# A minibinder against a chalcone isomerase domain-containing protein

The binder covers a patch of aromatic and aliphatic side chains on the strands and loops of its target, a chalcone isomerase domain-containing protein from Idiomarinaceae, along with the acidic face of a neighbouring helix. It meets this surface mainly through its second and third helices. All structures and changes in binding described here come from computation, with none measured.

Target sequence: MSLANRKTGYLSALAILLVSAWQSNAQAQSCQIEPLSELKKVGETRLSVWLWDVYDATLYTAEGNYPDGGRRALQLVYLRDIKAADLIETTEEEWQKQGIAIDQQAQQWLKQLTSIWPDVNEGDCLVLVEGEQGEAIFYNAEKRLGEIDSQRFTDDFLAIWLSEKSRFKEERQQLIGAQP

Starting binder: SMEQRARLEEILAETRGMIEAIKKAPGLRDLFNALKFFEKDLEEVLAGEVLDEDFKELVQIHKELEEMFKASQ

Backbone model:
């Protein structure tokens, strides 16, 4: 079995078993935060960068379907350690790849994320919950991290995975419930 | 073995060089992130005993990442 969270294995299976056992024991309480309790799961996927599994993603909506399912949430459970700065730079590049302009407002949002997003370690979660006014409210497993009060931010951020222009075609189909 | 460890330390240094060369390059975030994940994997293996199976696989991964890096230049 590979290093934990890699598609191919070159570390002992023991490390994988320990991670799996830890996640199983914590899974009942871990990233099932209170704001998700009112929403319904739509689908889930695992996102990878080449050989490395990076996170498991789960989409929730009020009705449990997409796109007409109402208020959205996206849960990310990370499989690797990533610095907040790298998460932010990756977000910027994914927007650029989709043709989403990095205008002055988007630059301000990326700057705001530096105070909202922590570094993540393997097993940590980051959850976006869309508020009733369309704001993006971020949580980790323990607390509310902050928010960006903009429907446009929420739409542009979720578009990374959910837009028909997303380069993550198979992952999108899994997230929106169109594939298993 | 000590020879395998020395080779992985050399690979780690080469990987860090590739990271530095592209860390601000637009359009290469996937390669950058892959190199960062590989760097961490090398550090973890080097922190313990280098197993023959890990050595063989890390050498192969390095070769593939180096080809991607060269293609990006």
């Amino acid at each position: 079995m590979s290093l934990a969270n890699r598609k191919t294995g070159y570390l002992s299976a023991l490390a994988i078993l320990l991670v799996s056992a830890w996640q199983s024991n914590a899974q009942a309480q871990s990233c099932q935060i209170e704001p998700l309790s009112e929403l319904k799961k739509v689908g889930e996927t695992r996102l990878s960068v080449w050989l490395w599994d990076v996170y498991d993603a789960t989409l929730y909506t009020a009705e449990g379907n997409y796109p007409d399912g109402g208020r959205r949430a996206l849960q990310l459970v990370y499989l690797r350690d990533i610095k907040a700065a790298d998460l932010i730079e990756t977000t910027e590049e994914e927007w650029q790849k989709q043709g989403i302009a990095i205008d002055q407002q988007a630059q301000q949002w990326l700057k705001q994320l530096t105070s909202i997003w922590p570094d993540v370690n393997e097993g940590d979660c980051l959850v976006l919950v869309e508020g009733e006014q369309g704001e993006a409210i971020f949580y980790n497993a323990e607390k509310r991290l902050g928010e960006i009060d903009s429907q446009r931010f929420t739409d542009d951020f979720l578009a990374i995975w959910l837009s028909e222009k997303s380069r993550f075609k198979e992952e999108r189909q899994q997230l929106i419930g169109a594939q298993p | 073995s000590m020879e395998q460890r020395a080779r992985l330390e050399e690979i780690l240094a080469e990987t860090r060089g590739m990271i530095e060369a592209i860390k601000k390059a637009p359009g290469l975030r996937d390669l950058f992130n892959a190199l960062k994940f590989f760097e961490k994997d090398l550090e973890e293996v080097l922190a313990g005993e280098v197993l023959d199976e890990d050595f063989k696989e890390l050498v192969q991964i390095h070769k593939e990442l180096e080809e991607m890096f060269k293609a990006s230049q």

Each variant is made from, and compared with, the best design so far.

## D30N, F32E and F37Y

In binder helix 2, Asp30 forms a salt bridge with target Arg167, Phe32 rests against target Asp86, and Phe37 sits among target Val49, Trp52, Val54, Arg80 and Ile82. Mutating all three is predicted to diminish binding greatly.

Asn30 keeps a hydrogen bond to target Arg167, Glu32 has no stable partner, and Tyr37 loses target Ile82. Repulsion between Glu32 and target Asp86 may contribute, although the mutations cannot be judged separately.

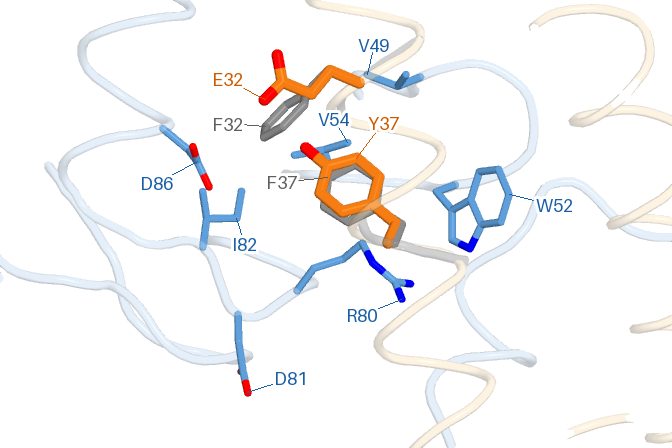
F37Y and F32E near target Val49, Trp52, Ile82 and Asp86, with old side chains in gray, new ones in orange and target residues in blue. Each close-up shows one of several predicted models, with close polar atoms joined by dashes; the text counts only contacts that most of the models share.

## A34R, E57T and L65V

Binder Ala34 touches target Trp52. In helix 3, Glu57 pairs with target Arg6 and contacts target Tyr10, while Leu65 leans on target Trp50. This variant is far less likely to bind, by the model.

It has no reliably predicted position on the target. A bulky charge beside the tryptophans, a lost salt bridge or a shorter hydrophobic side chain could each be responsible.

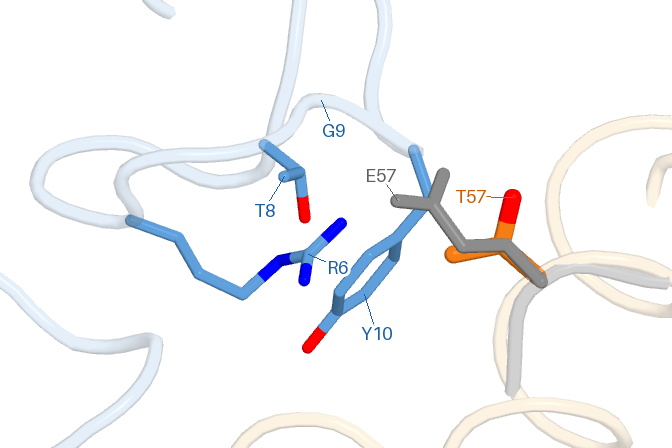
E57T, overlaid on the earlier design's pose, near target Arg6 and Tyr10.

## D41V and E57W

Asp41, in binder helix 2, forms a salt bridge with target Arg80 and hydrogen bonds with target Tyr10 and Trp52. Binder Glu57 pairs with target Arg6. With both acids replaced, computed binding goes down sharply.

No trustworthy complex emerges. Neither new side chain can reproduce a carboxylate's interactions, which plausibly explains the drop.

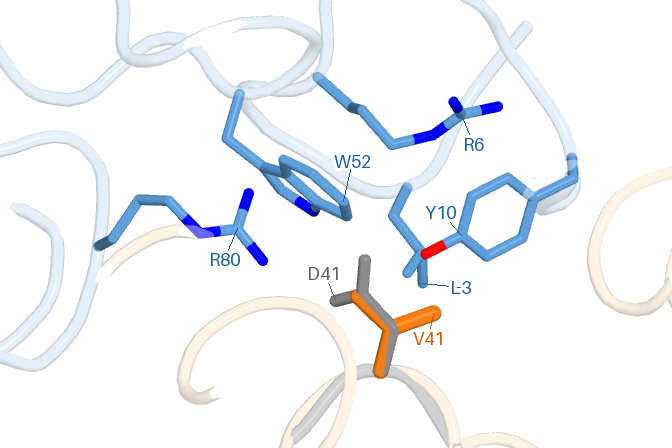
D41V, placed on the earlier design's pose, near target Tyr10, Trp52 and Arg80.

## F37D and E64D

Binder Phe37 occupies the largely hydrophobic site around target Trp52, Val54 and Ile82, and Glu64 in helix 3 lies against target Trp50. The pair of mutations is predicted to diminish binding severely.

The binder's placement becomes uncertain. Aspartate at 37 would put a small, charged group where a ring covered nonpolar surface, a likely cost, though shortening Glu64 may also matter.

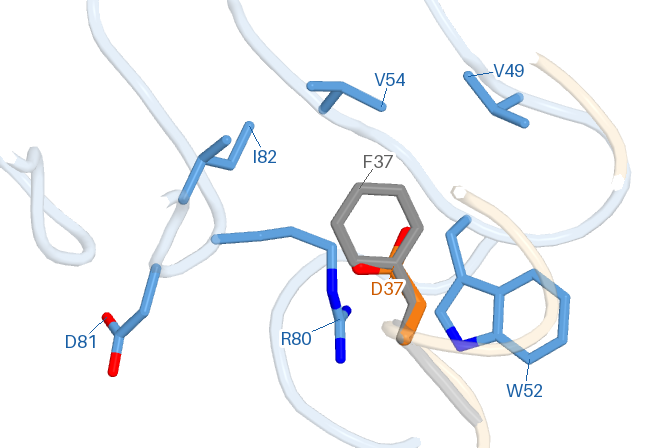
F37D, overlaid on the earlier design's pose, among target Trp52, Val54, Arg80 and Ile82.

## D30G and D41N

Binder Asp30 and Asp41 form salt bridges with target Arg167 and Arg80, respectively. Computed binding goes far down when they become glycine and asparagine.

The model settles on no dependable arrangement. Asparagine keeps roughly the shape of aspartate, so lost charge is a reasonable suspect, but glycine could also loosen helix 2.

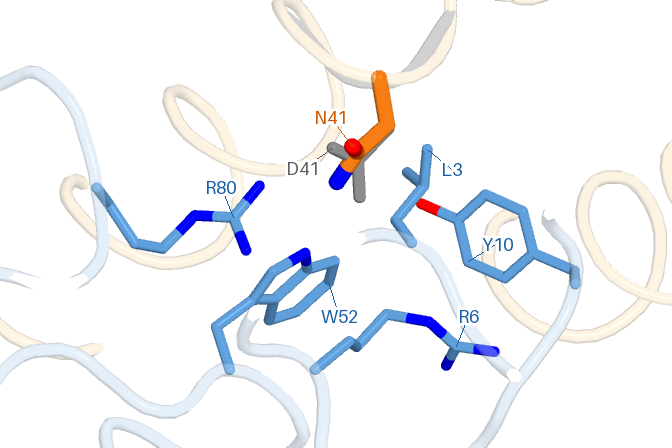
D41N, set on the earlier design's pose, beside target Tyr10, Trp52 and Arg80.

## E44R, I61K and L65D

Glu44 in binder helix 2 only grazes target Leu3. In helix 3, Ile61 contacts target Arg6, Tyr10, Trp50, Leu51 and Trp52, and Leu65 meets target Trp50. By the model, the variant is much less likely to bind.

Lys61 retains only target Leu51 and Trp52, while Asp65 and Arg44 scarcely reach the target. Charged groups probably make a poor cover for this hydrophobic loop.

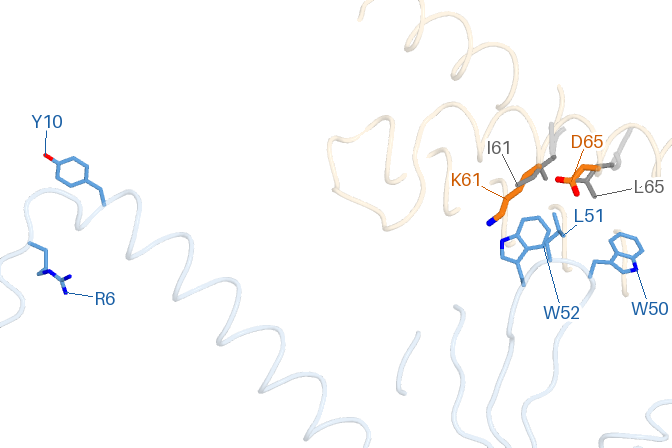
I61K and L65D beside target Trp50, Leu51 and Trp52.

## D30E and F37Q

This variant lengthens binder Asp30, the partner of target Arg167, and puts an amide in place of the Phe37 ring beside target Trp52. Computed binding goes down steeply.

The new contacts cannot be assigned reliably. Since position 30 keeps its charge, losing the ring seems the likelier cause, although glutamate's extra length may not fit.

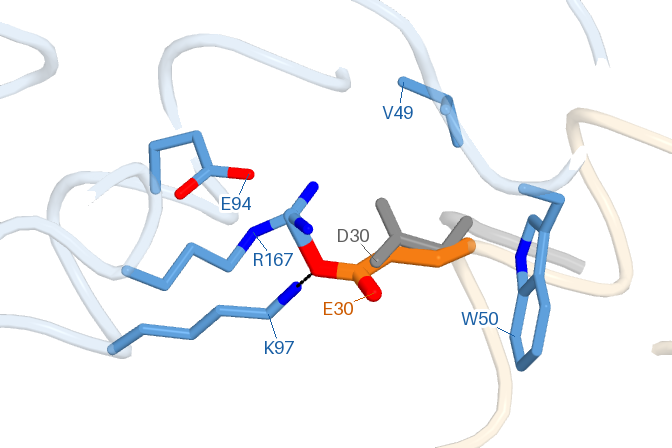
D30E near target Glu94, Lys97 and Arg167.

## F37M and D54L

Binder Phe37 lies against target Trp52 and its neighbours, and Asp54 in helix 3 touches target Tyr10. Together these mutations leave the design far less likely to bind, by the model.

No convincing bound arrangement is found. Methionine is nonpolar, which hints that position 37 needs the shape of phenylalanine as well as its hydrophobicity, but D54L could share the blame.

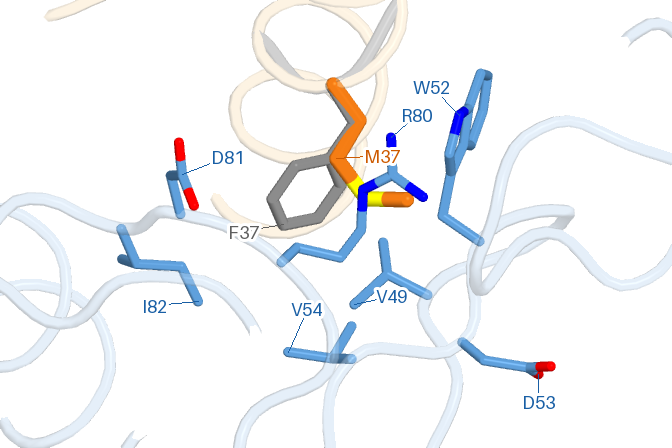
F37M, overlaid on the earlier design's pose, among target Val49, Trp52, Val54 and Ile82.

## A34M and M68K

Binder Ala34 reaches only target Trp52, and Met68, late in helix 3, rests on target Trp50. These mutations are predicted to boost binding, and both are carried forward.

Met34 spreads across target Val49, Trp50 and Trp52, and Lys68 maintains the contact with target Trp50. Binder Phe37 loses its packing against target Val49, as does Glu57 against target Tyr10. Fuller coverage of the hydrophobic patch by methionine may outweigh those losses, though A34M is not tested alone.

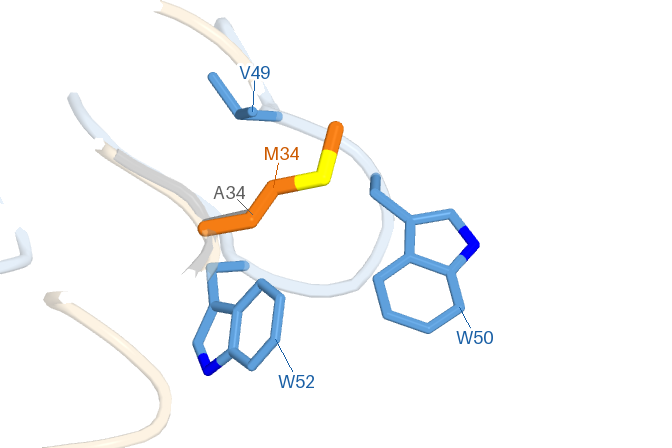
A34M beside target Val49, Trp50 and Trp52.

## R29M and E49P

Arg29, at the start of binder helix 2, forms salt bridges with target Asp86 and Glu89. Binder Glu49 lies in a loop with no lasting target contact. Computed binding goes up, making this the best design so far.

Met29 lies along target Asp86, Glu89 and Glu93 and keeps the backbone hydrogen bond to Glu93, while Pro49 stays off the interface. Exposed salt bridges often contribute little because water competes for the charges, so packing may serve equally well here. Proline may also help by stiffening the binder's loop.

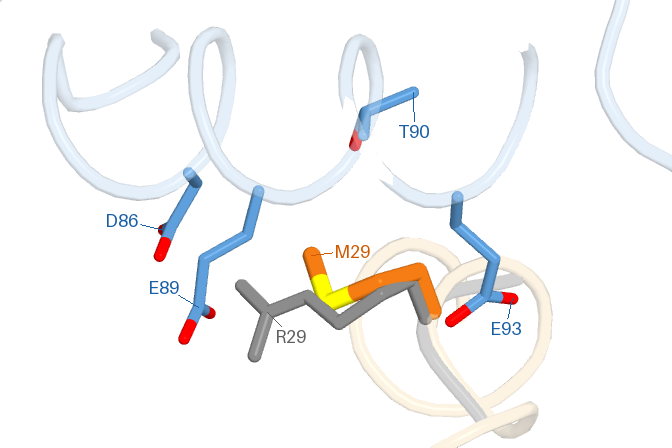
R29M, with the old binder overlaid on the new pose, near target Asp86, Glu89, Thr90 and Glu93.

## K24H and E66Q

Binder Lys24, in a loop, brushes target Glu89, and Glu66 in helix 3 has no consistent target partner. Computed binding stays about level, and neither mutation is kept.

His24 lies against target Glu89 and forms a hydrogen bond with it, while Gln66 remains unengaged. The added contact brings no evident predicted benefit.

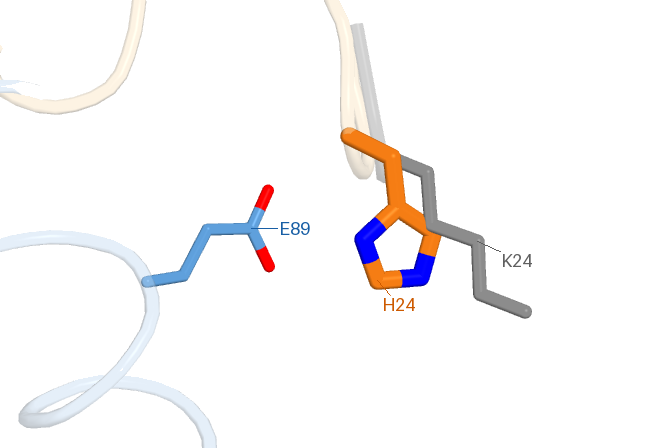
K24H beside target Glu89.

## D41W, E44W and V45L

Binder Asp41 bonds to target Trp52 and Arg80. Further along helix 2, Glu44 skims target Ser2 and Val45 makes no stable contact. Enlarging all three is predicted to diminish binding markedly.

The model cannot place this variant with confidence. As in the other Asp41 variants, the charge that pairs with target Arg80 is gone, and the tryptophans may add crowding.

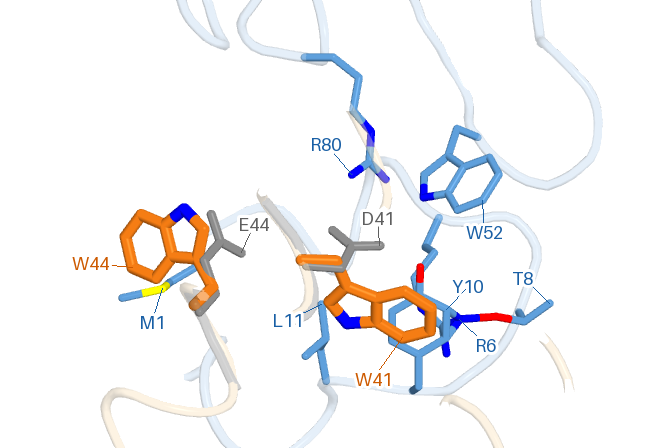
D41W and E44W, set on the earlier design's pose, near target Tyr10, Trp52 and Arg80.

## K24R, D54M and K68V

Binder Lys24 is just within reach of target Glu89, Asp54 touches target Tyr10, and Lys68 lies on target Trp50. The resulting design is much less likely to bind, by the model.

Without a reliable complex, contacts cannot explain the result. Valine may be too short at 68, and this is also another unfavorable variant with a nonpolar residue replacing Asp54.

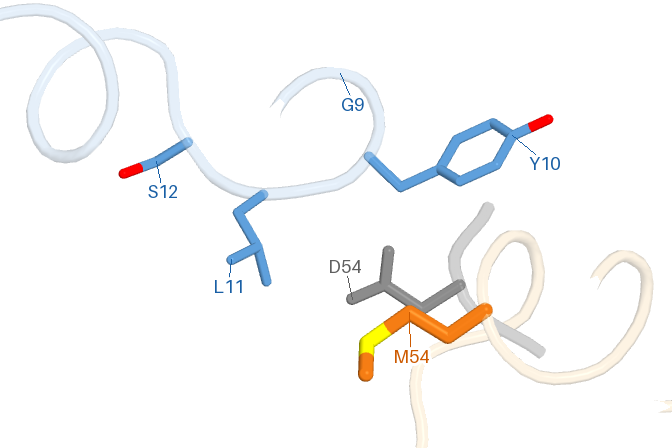
D54M near target Gly9, Tyr10, Leu11 and Ser12.

## F32H, F38L and I61V

Binder Phe32 meets target Asp86, Phe38 in helix 2 meets target Trp52, and Ile61 contacts target Tyr10, Trp50, Leu51 and Trp52. By the model, the variant is about as likely to bind as the best design so far, which is retained.

His32 forms a hydrogen bond with target Asp86, Leu38 still touches target Trp52, and Val61 gives up only target Tyr10. The changes are probably tolerated because the tryptophan loop stays covered.

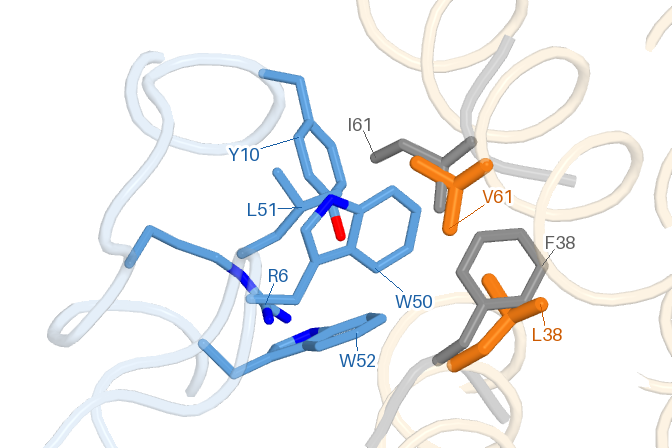
I61V and F38L near target Tyr10, Trp50, Leu51 and Trp52.

## N33L, F38H and K40Q

In binder helix 2, Asn33 forms a hydrogen bond with target Thr90, Phe38 touches target Trp52, and Lys40 pairs with target Asp81. This variant is more likely to bind, by the model, and all three mutations are kept.

Leu33 makes only glancing contact with target Thr90, His38 stays against target Trp52, and Gln40 forms a hydrogen bond with the backbone of target Asp81. Binder Asp30 loses a salt bridge with target Lys97. The backbone bond may help, but these contacts do not clearly account for the gain.

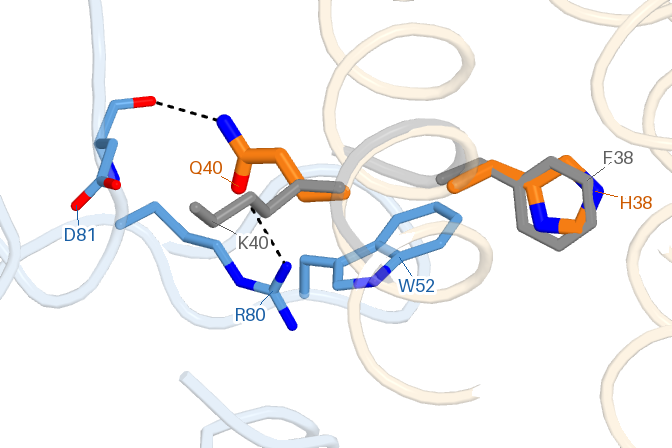
K40Q and F38H near target Trp52, Arg80 and Asp81.

## L33K, H38R and E44Q

Binder Leu33 lightly touches target Thr90, His38 rests on target Trp52, and Glu44 now has no persistent contact. Computed binding goes down a long way, and the mutations are dropped.

Lys33 contacts target Thr90 but sits near the positive charge of target Arg167. Arg38 still meets target Trp52, and Gln44 stays clear. Binder Gly27 and Leu28 lose their backbone hydrogen bonds to target Glu93, suggesting that repulsion may shift this end of the interface.

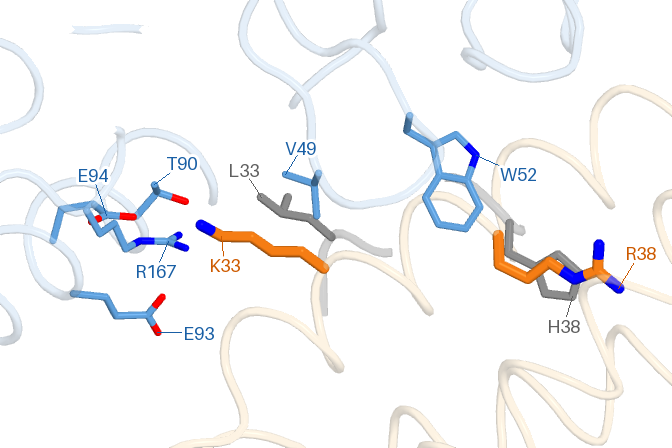
L33K and H38R near target Trp52, Thr90, Glu93 and Arg167.

## The design with R29M, N33L, A34M, F38H, K40Q, E49P and M68K

The best design overall carries these seven mutations. By the model, it is far more likely to bind than the starting design, and its interface is predicted with confidence.

Final binder: SMEQRARLEEILAETRGMIEAIKKAPGLMDLFLMLKFHEQDLEEVLAGPVLDEDFKELVQIHKELEEKFKASQ

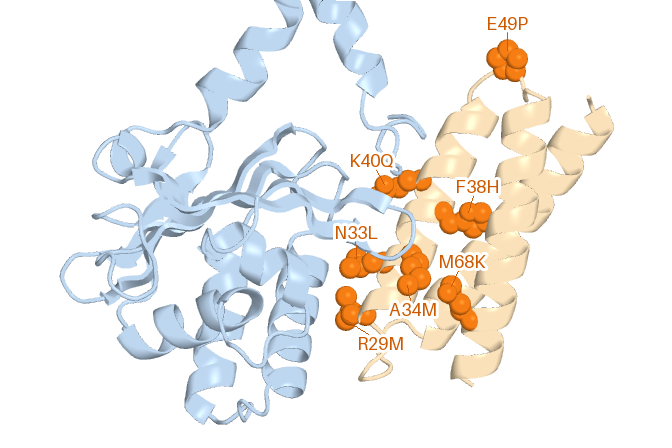
The whole final complex, with the target in pale blue, the binder in pale orange and side chains that differ from the start as orange spheres.

The predictions favor a binder that covers target Val49, Trp50, Leu51 and Trp52 with nonpolar surface. That means methionine at binder position 34, phenylalanine at 37, and aliphatic residues at 61 and 65, where valine appears adequate at 61. Position 38 accepts phenylalanine, leucine or histidine, and a long side chain at 68 reaches target Trp50.

Around this core, they favor aspartates at binder positions 30 and 41, facing target Arg167 and Arg80, and backbone hydrogen bonds from binder residues 27 to 29 to target Glu93. Salt bridges to the target's acids seem dispensable, since methionine serves at 29 and glutamine at 40.

Because the mutations come in groups, rules for single positions remain inferences. With that caution, the predictions argue against replacing binder Asp30, Phe37 or Asp41, making position 54 nonpolar, putting charges at 34, 61 or 65, or adding positive charge at 33 and 38.